# Reading a minibinder interface on the GTPase Obg

The surface this binder covers combines a long loop rich in proline and aromatic residues, a largely nonpolar patch of strands, and a glycine-rich loop leading into a helix. It belongs to the OBG-type G domain of the GTPase Obg from Bdellovibrio bacteriovorus.

Target sequence: ADVGIVGFPNAGKSTLISRISAARPKIADYPFTTLTPNLGVVKAGDYSSFVVADIPGLVKGAHAGVGLGIQFLKHIERTRLFIHLVDASGMSGRDPLEDYTDINNELKMYDENNQDKEGFFPLSTRPQLVVLNKIDTLSESQLTKLKKQFKEASGSEPFAISAVTGKNIKEFVQELARQIL

Starting minibinder, 94 residues: SMEDFLEEEGMLDDFYEAFDSIMDILEDNYGIEPTEDDEEVFSDSKDTGEIFQNLLYFLQEYFPEFEDLPNELKGLVMSGLGFQMDYMTYELLQ

Predicted starting complex, target first:
Amino acid sequence: ADVGIVGFPNAGKSTLISRISAARPKIADYPFTTLTPNLGVVKAGDYSSFVVADIPGLVKGAHAGVGLGIQFLKHIERTRLFIHLVDASGMSGRDPLEDYTDINNELKMYDENNQDKEGFFPLSTRPQLVVLNKIDTLSESQLTKLKKQFKEASGSEPFAISAVTGKNIKEFVQELARQIL
Amino acid sequence: SMEDFLEEEGMLDDFYEAFDSIMDILEDNYGIEPTEDDEEVFSDSKDTGEIFQNLLYFLQEYFPEFEDLPNELKGLVMSGLGFQMDYMTYELLQ
């Protein structure tokens, strides 16, 4: 995949892939549902496209001391950019910035657990596009405050979308294509 | 097909090595061997993708969730997923 999506399960990763994808593979039933692949082709014009994938298993068990298989590492090595998707709503009672930090800690633990494997390529230092999802639940002032917090934490202005309503999806896809193509 | 893709990319031997390693570990460390019915399922598989899917079903009979797998098997299973995702990416770009 050209682009990987990271984030907590409640962040809306599957909804986002479904929203932005022009084509998705037929997915066979998988006995371990946590390993079910979730991919889509995003079209960025008449002749440009790229593949986006949710990377199964990356968040779960990252810190359990489990080494990744070499072929899985080779697959994720091909990702050039992560979409770091964050639930901005706060409805779960969780702090969006804490969620962001927790995911980055999981990526660091993956790197620490896999750094000795042949073909290893770090994930925690991979470029990220930080995306605040579910902004339809926020007032303009809440969103402005949150964007400022994330700019300070990540060093870049986050993108703000609502995957369920489609808000800012067109602009998001254009920015994503600009960074990957 | 997935098998053709893996062969063209020079990965087919690595796929079967991962499969064999899983089966060897199951036998040597856990005393788990396929029955005749299990072996018939594997032999009836039409391509490497179906072989991997059937391997996951076989594993699930002993380890209901991915998290239940012994750590030594988790990496090999993830390698199998890596082959599958490479093929799915290839198919999407056709």

Every structure here is modelled, and every verdict on binding is a prediction drawn from that model, not a measurement.

At the start, binder helix 4 lies against the target's D29 to F32, while helix 5 reaches from the glycine-rich loop across to the strands. Each variant is made from the reference, the best design so far, and compared with it.

## P64→D/T89→E

What follows from placing acids in a binder loop and helix 5?

Predicted affinity stays about level, and the reference stands. T89 touches only the target's V51, whereas the longer E89 also reaches target A1, L39 and H75, hydrogen bonding to the A1 backbone and H75. Binder position 64 only grazes target F32 either way. Contacts elsewhere come and go, with no net benefit.

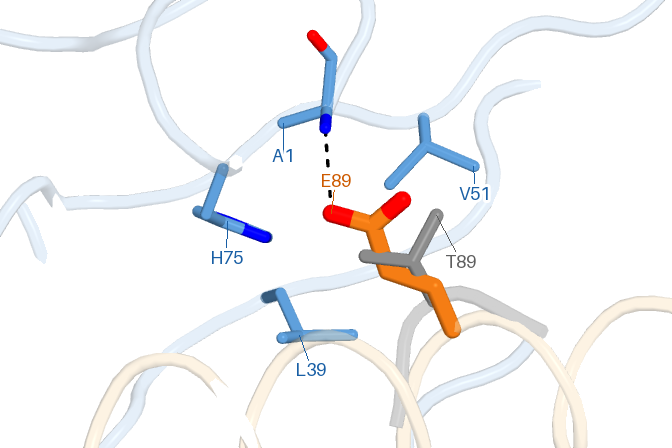
T89→E beside target A1, L39, V51 and H75, with the old side chain gray, the new one orange and target residues blue. Dashes in these pictures mark polar contacts in a single prediction; the description keeps to bonds found in a majority of the models.

## Q53→R/N71→D/L81→N/M88→Q

How does the binder fare with these polar and charged replacements in helices 4 and 5?

It underperforms in silico, and the edits are dropped. The variant cannot be placed reliably on the target, so its contacts are unknown. In the reference, L81 rests on target L35, P37 and P56, and M88 on target P25, P37 and L39. Losing that nonpolar cover is a plausible cause, though no edit is isolated.

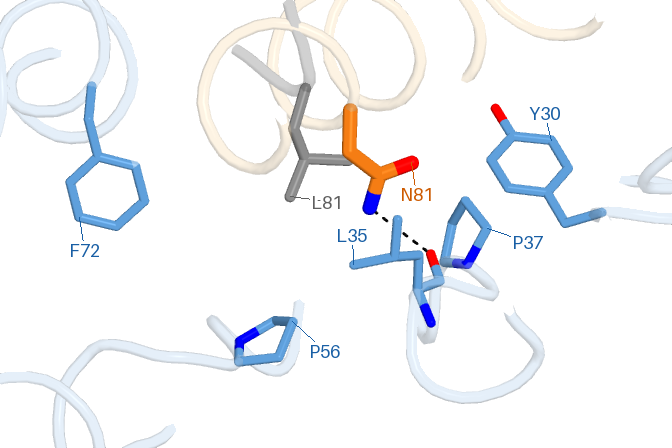
L81→N among target Y30, L35, P37, P56 and F72.

## N71→D/T89→E

What if helix 5 receives an acid near each end?

Predicted affinity increases slightly, making this the reference. E89 keeps the contact with target V51 and adds a hydrogen bond to the backbone of target A1. D71 only skims target V66, which N71 lay against. The new bond may help, but binder Q53 and Q60 lose theirs, and neither edit earns the credit alone.

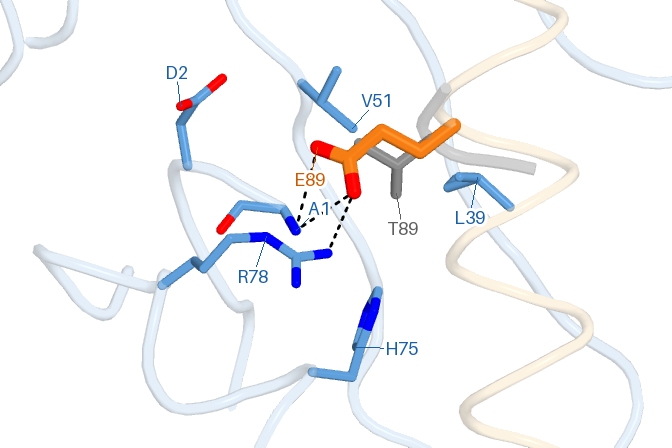
T89→E with target A1, D2, L39, V51, H75 and R78.

## S79→N

Does asparagine suit this helix 5 site, where serine bonds to the target's backbone?

The edit is predicted to be harmful and is not kept. N79 retains serine's hydrogen bonds to the backbone of target I70 and Q71 and adds F72, while binder Q84 loses its bond to target Y30. The larger side chain may fit awkwardly so near the backbone; extra bonds do not guarantee a better design.

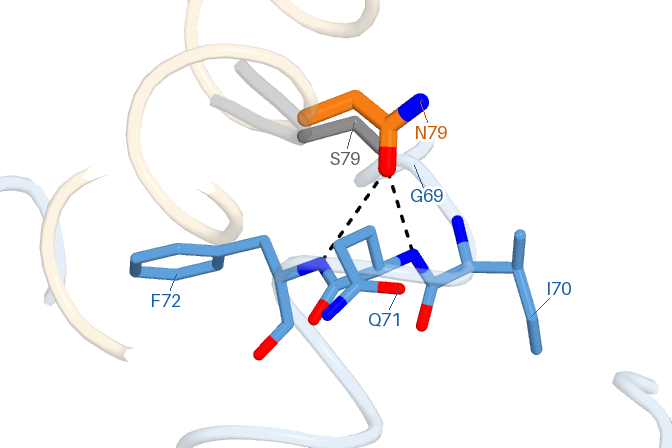
S79→N beside target G69, I70, Q71 and F72.

## E39→L/S43→E/Q60→A/K74→Q

What comes of editing helices 3, 4 and 5 together?

The variant slightly outperforms the reference in silico and replaces it. Binder positions 39 and 43, in helix 3, make no lasting target contact. A small nonpolar A60 meets target P31 as well as the F32 that Q60 touched, while Q74 gives up lysine's contact with target V66. Helix 4 also gains contacts with target D29 and Y30, suggesting a closer fit, though the responsible edit is unknown.

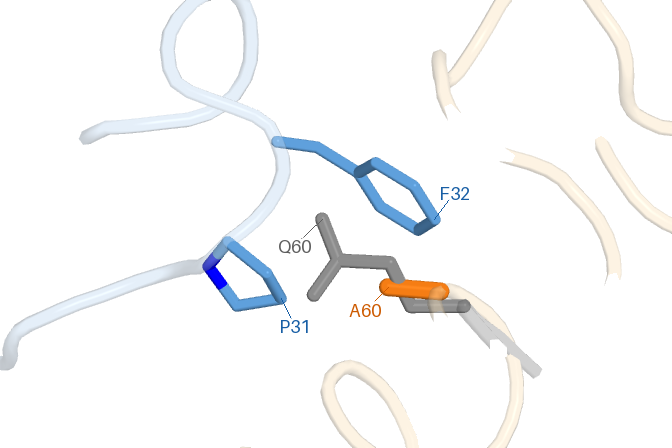
Q60→A next to target P31 and F32.

## K46→E

Does reversing a charge in a binder loop matter?

The edit is predicted to be harmless, but the reference stays. Neither side chain holds a contact with the target. Binder Y57 loses its hydrogen bonding to target D29 at no apparent cost.

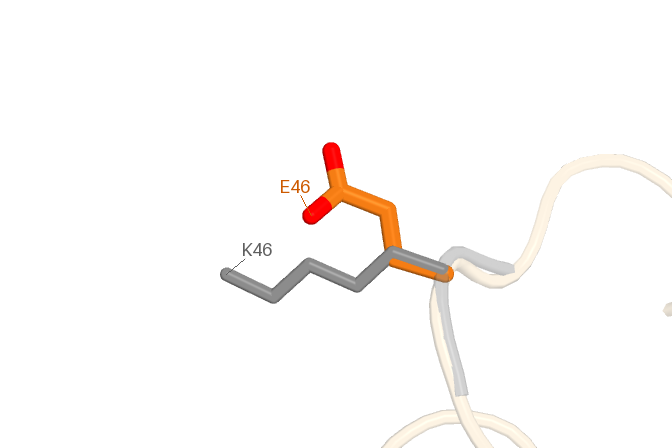
K46→E, with no target residue near enough to draw.

## Q84→V

How does valine compare with glutamine midway along helix 5?

It is computed to be slightly favorable and is carried forward. Both side chains merely brush target Y30. A compact nonpolar group may sit more comfortably near that ring, but the contacts do not explain the gain.

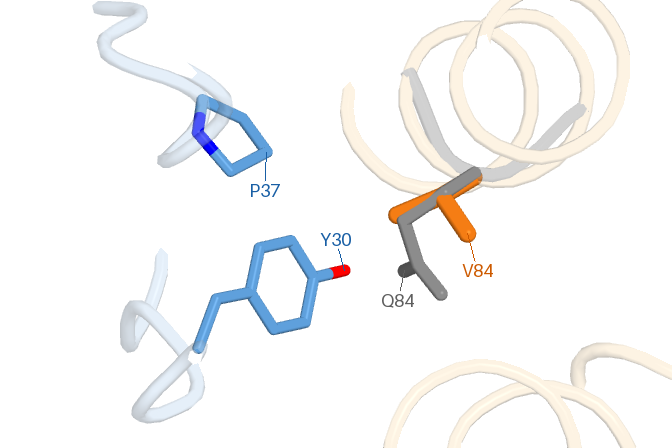
Q84→V near target Y30 and P37.

## K46→E/S79→N

What happens when the loop charge reversal accompanies asparagine at 79?

Predicted affinity decreases, so the reference holds. Binder position 46 stays off the interface. N79 bonds to the backbone of target Q71 but, unlike serine, not I70. Binder G75 loses its backbone bond to target G69, and L81 leaves target L35. Given the earlier single edits, S79→N is the likelier cause.

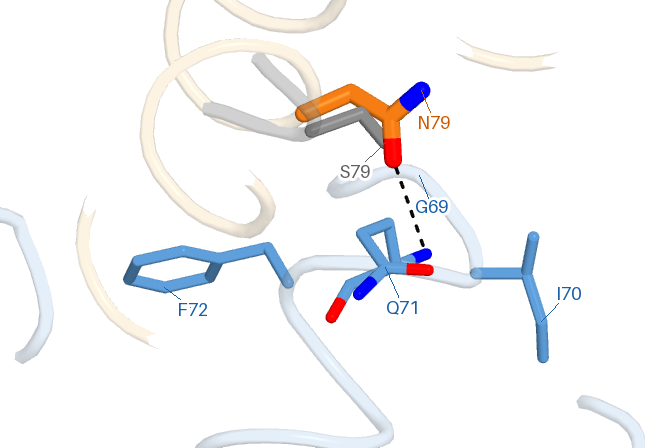
S79→N with target G69 through F72.

## P64→G/S79→N

And if a flexible loop glycine accompanies N79?

This pair is predicted to diminish binding and is set aside. G64, like proline, hardly reaches target F32. N79 preserves serine's backbone bonds, yet binder G75 again loses target G69, and L81 loses target L35. Asparagine may disturb its surroundings even when its own bonds are satisfied.

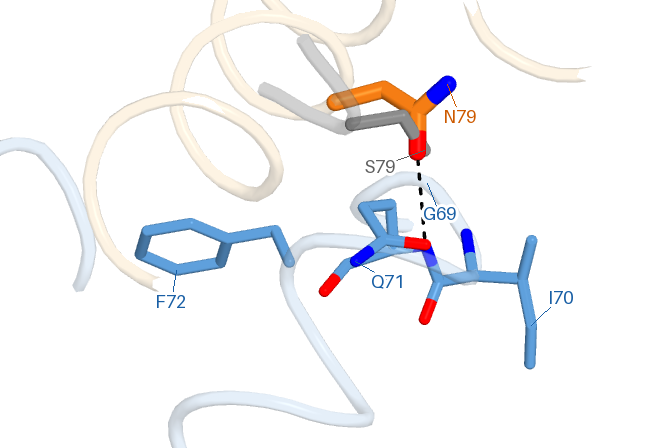
S79→N facing target G69, I70, Q71 and F72.

## L39→E/A60→Q/S79→N/E89→V

What results from restoring binder E39 and Q60 alongside these helix 5 edits?

The variant underperforms in silico by a wide margin and is discarded. V89 keeps target V51 but cannot make glutamate's hydrogen bonds to target A1 and H75. N79 bonds to the backbone of target Q71 and F72 instead of I70 and Q71, and binder G75 loses target G69. The restored residues' own contacts are unchanged, although binder F52 and L56 leave target Y30. Several losses may add up.

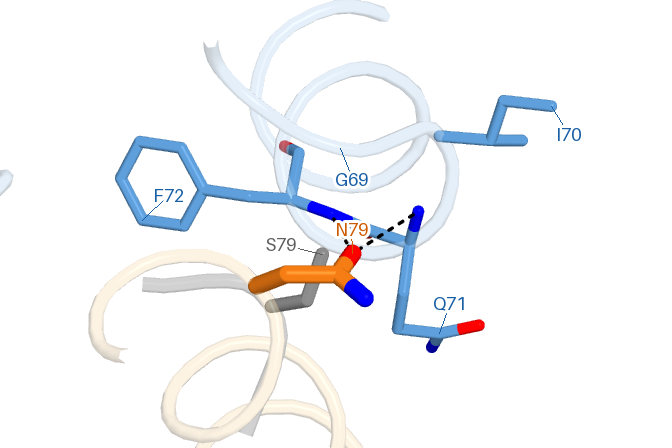
S79→N alongside target G69 through F72.

## G80→M

What does a long side chain do in place of a helix 5 glycine?

It is predicted to boost binding slightly and joins the reference. Neither residue touches the target consistently. Binder L56 gains target L35, while S79 loosens its contacts with target G69 and Q71. Methionine favors a helix more than glycine does, so the benefit may be indirect.

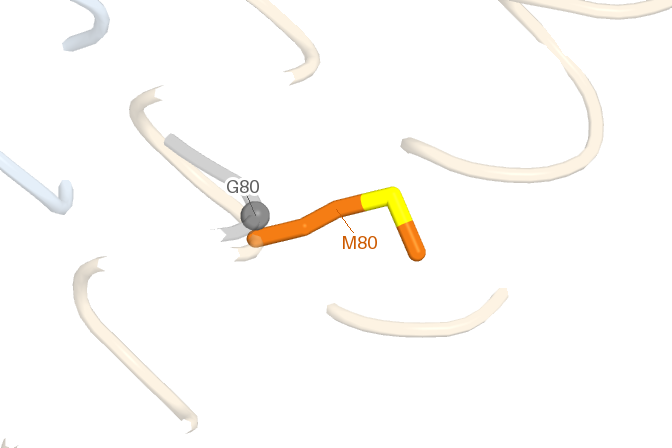
G80→M, with no target residue within drawing range.

## M85→I

How does a branched side chain fare at this helix 5 contact?

The swap is computed to be about neutral, and M85 stays. Both residues touch target P37 and H75, and isoleucine trades target P56 for F72. Similar nonpolar coverage probably explains the tie.

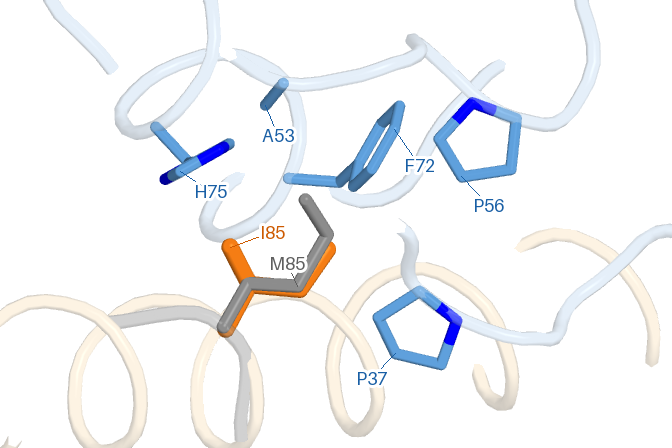
M85→I among target P37, A53, P56, F72 and H75.

## S21→E/E89→T

What if helix 2 gains an acid while position 89 returns to threonine?

Predicted affinity hardly moves, leaving the reference in place. Binder position 21 has no stable target contact either way. T89 keeps target V51 but loses the hydrogen bonds to target A1 and H75, suggesting they are dispensable here, unless S21→E compensates.

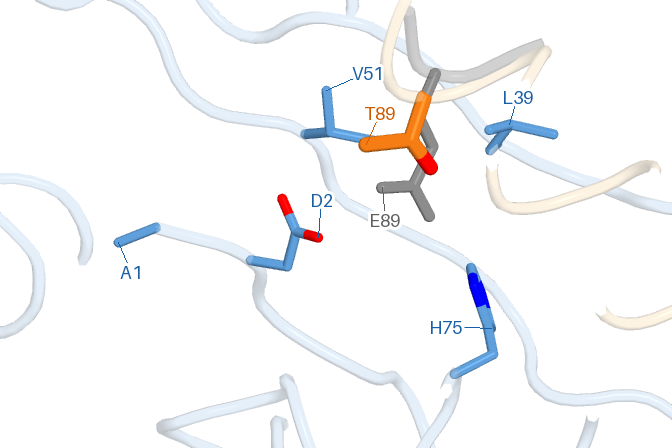
E89→T beside target A1, D2, L39, V51 and H75.

## Q53→R/S79→D/V84→Q/E89→I

How does arginine in helix 4 combine with these helix 5 edits?

The combination is computed to be slightly unfavorable and is not adopted. R53 keeps glutamine's contacts with target D29 and Y30, and Q84, like valine, only grazes Y30. D79 bonds to the backbone of target I70, Q71 and F72, which serine now just skims. I89 loses target H75 and the A1 hydrogen bond, and binder M88 and L92 leave target L39. Undoing Q84→V may contribute, but the effects cannot be separated.

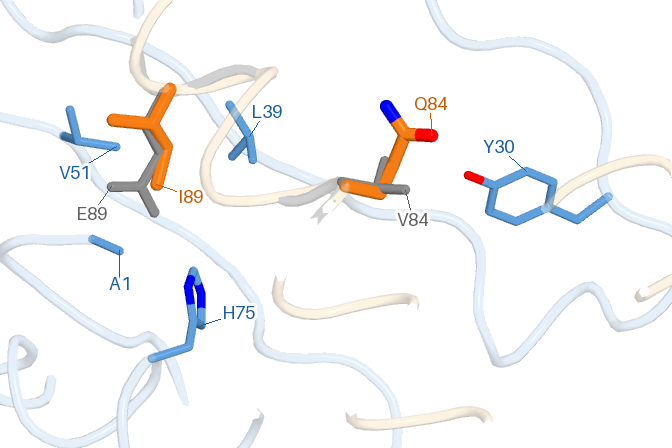
E89→I and V84→Q with target A1, Y30, L39, V51 and H75.

## The resulting design and what the target wants

The best design overall is the G80→M variant, carrying E39→L/S43→E/Q60→A/N71→D/K74→Q/G80→M/Q84→V/T89→E. Although each step is slight, it far outperforms the start in silico, with moderate confidence in the modelled interface.

Final sequence: SMEDFLEEEGMLDDFYEAFDSIMDILEDNYGIEPTEDDLEVFEDSKDTGEIFQNLLYFLAEYFPEFEDLPDELQGLVMSMLGFVMDYMEYELLQ

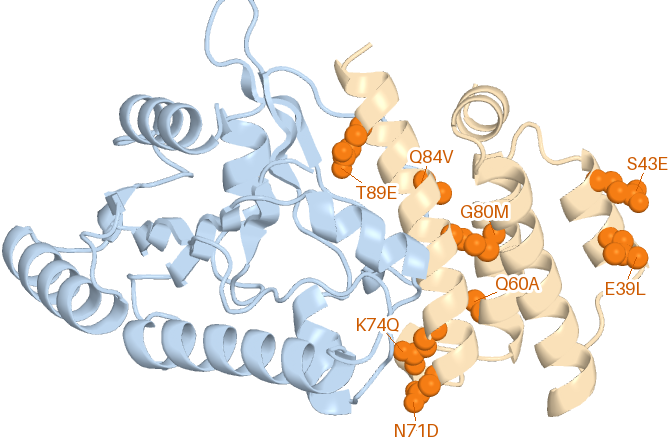
The whole final complex, with the target pale blue, the binder pale orange and side chains that differ from the start as orange spheres.

The predictions favor a broad nonpolar face. Binder F52, L56, Y57, L59, A60 and F66 cover the target's Y30, P31, F32 and L35. Along helix 5, M78, L81, M85, M88, L92 and L93 run from target F72, P56 and P37 to L39, V41 and V51. Binder position 85 accepts isoleucine too.

Acids border this face in the model: binder D86 pairs with target R78 and H75, and E67 with target K60. Binder position 89 appears to accept glutamate or threonine. Methionine at 80 and valine at 84 each bring a small predicted gain with little direct contact.

The predictions favor keeping a small serine at binder position 79: every variant with asparagine or aspartate there underperforms, though only asparagine is tested alone. They also caution against polar replacements for L81 and M88, on the evidence of one combined variant, and against judging an edit by its added hydrogen bonds.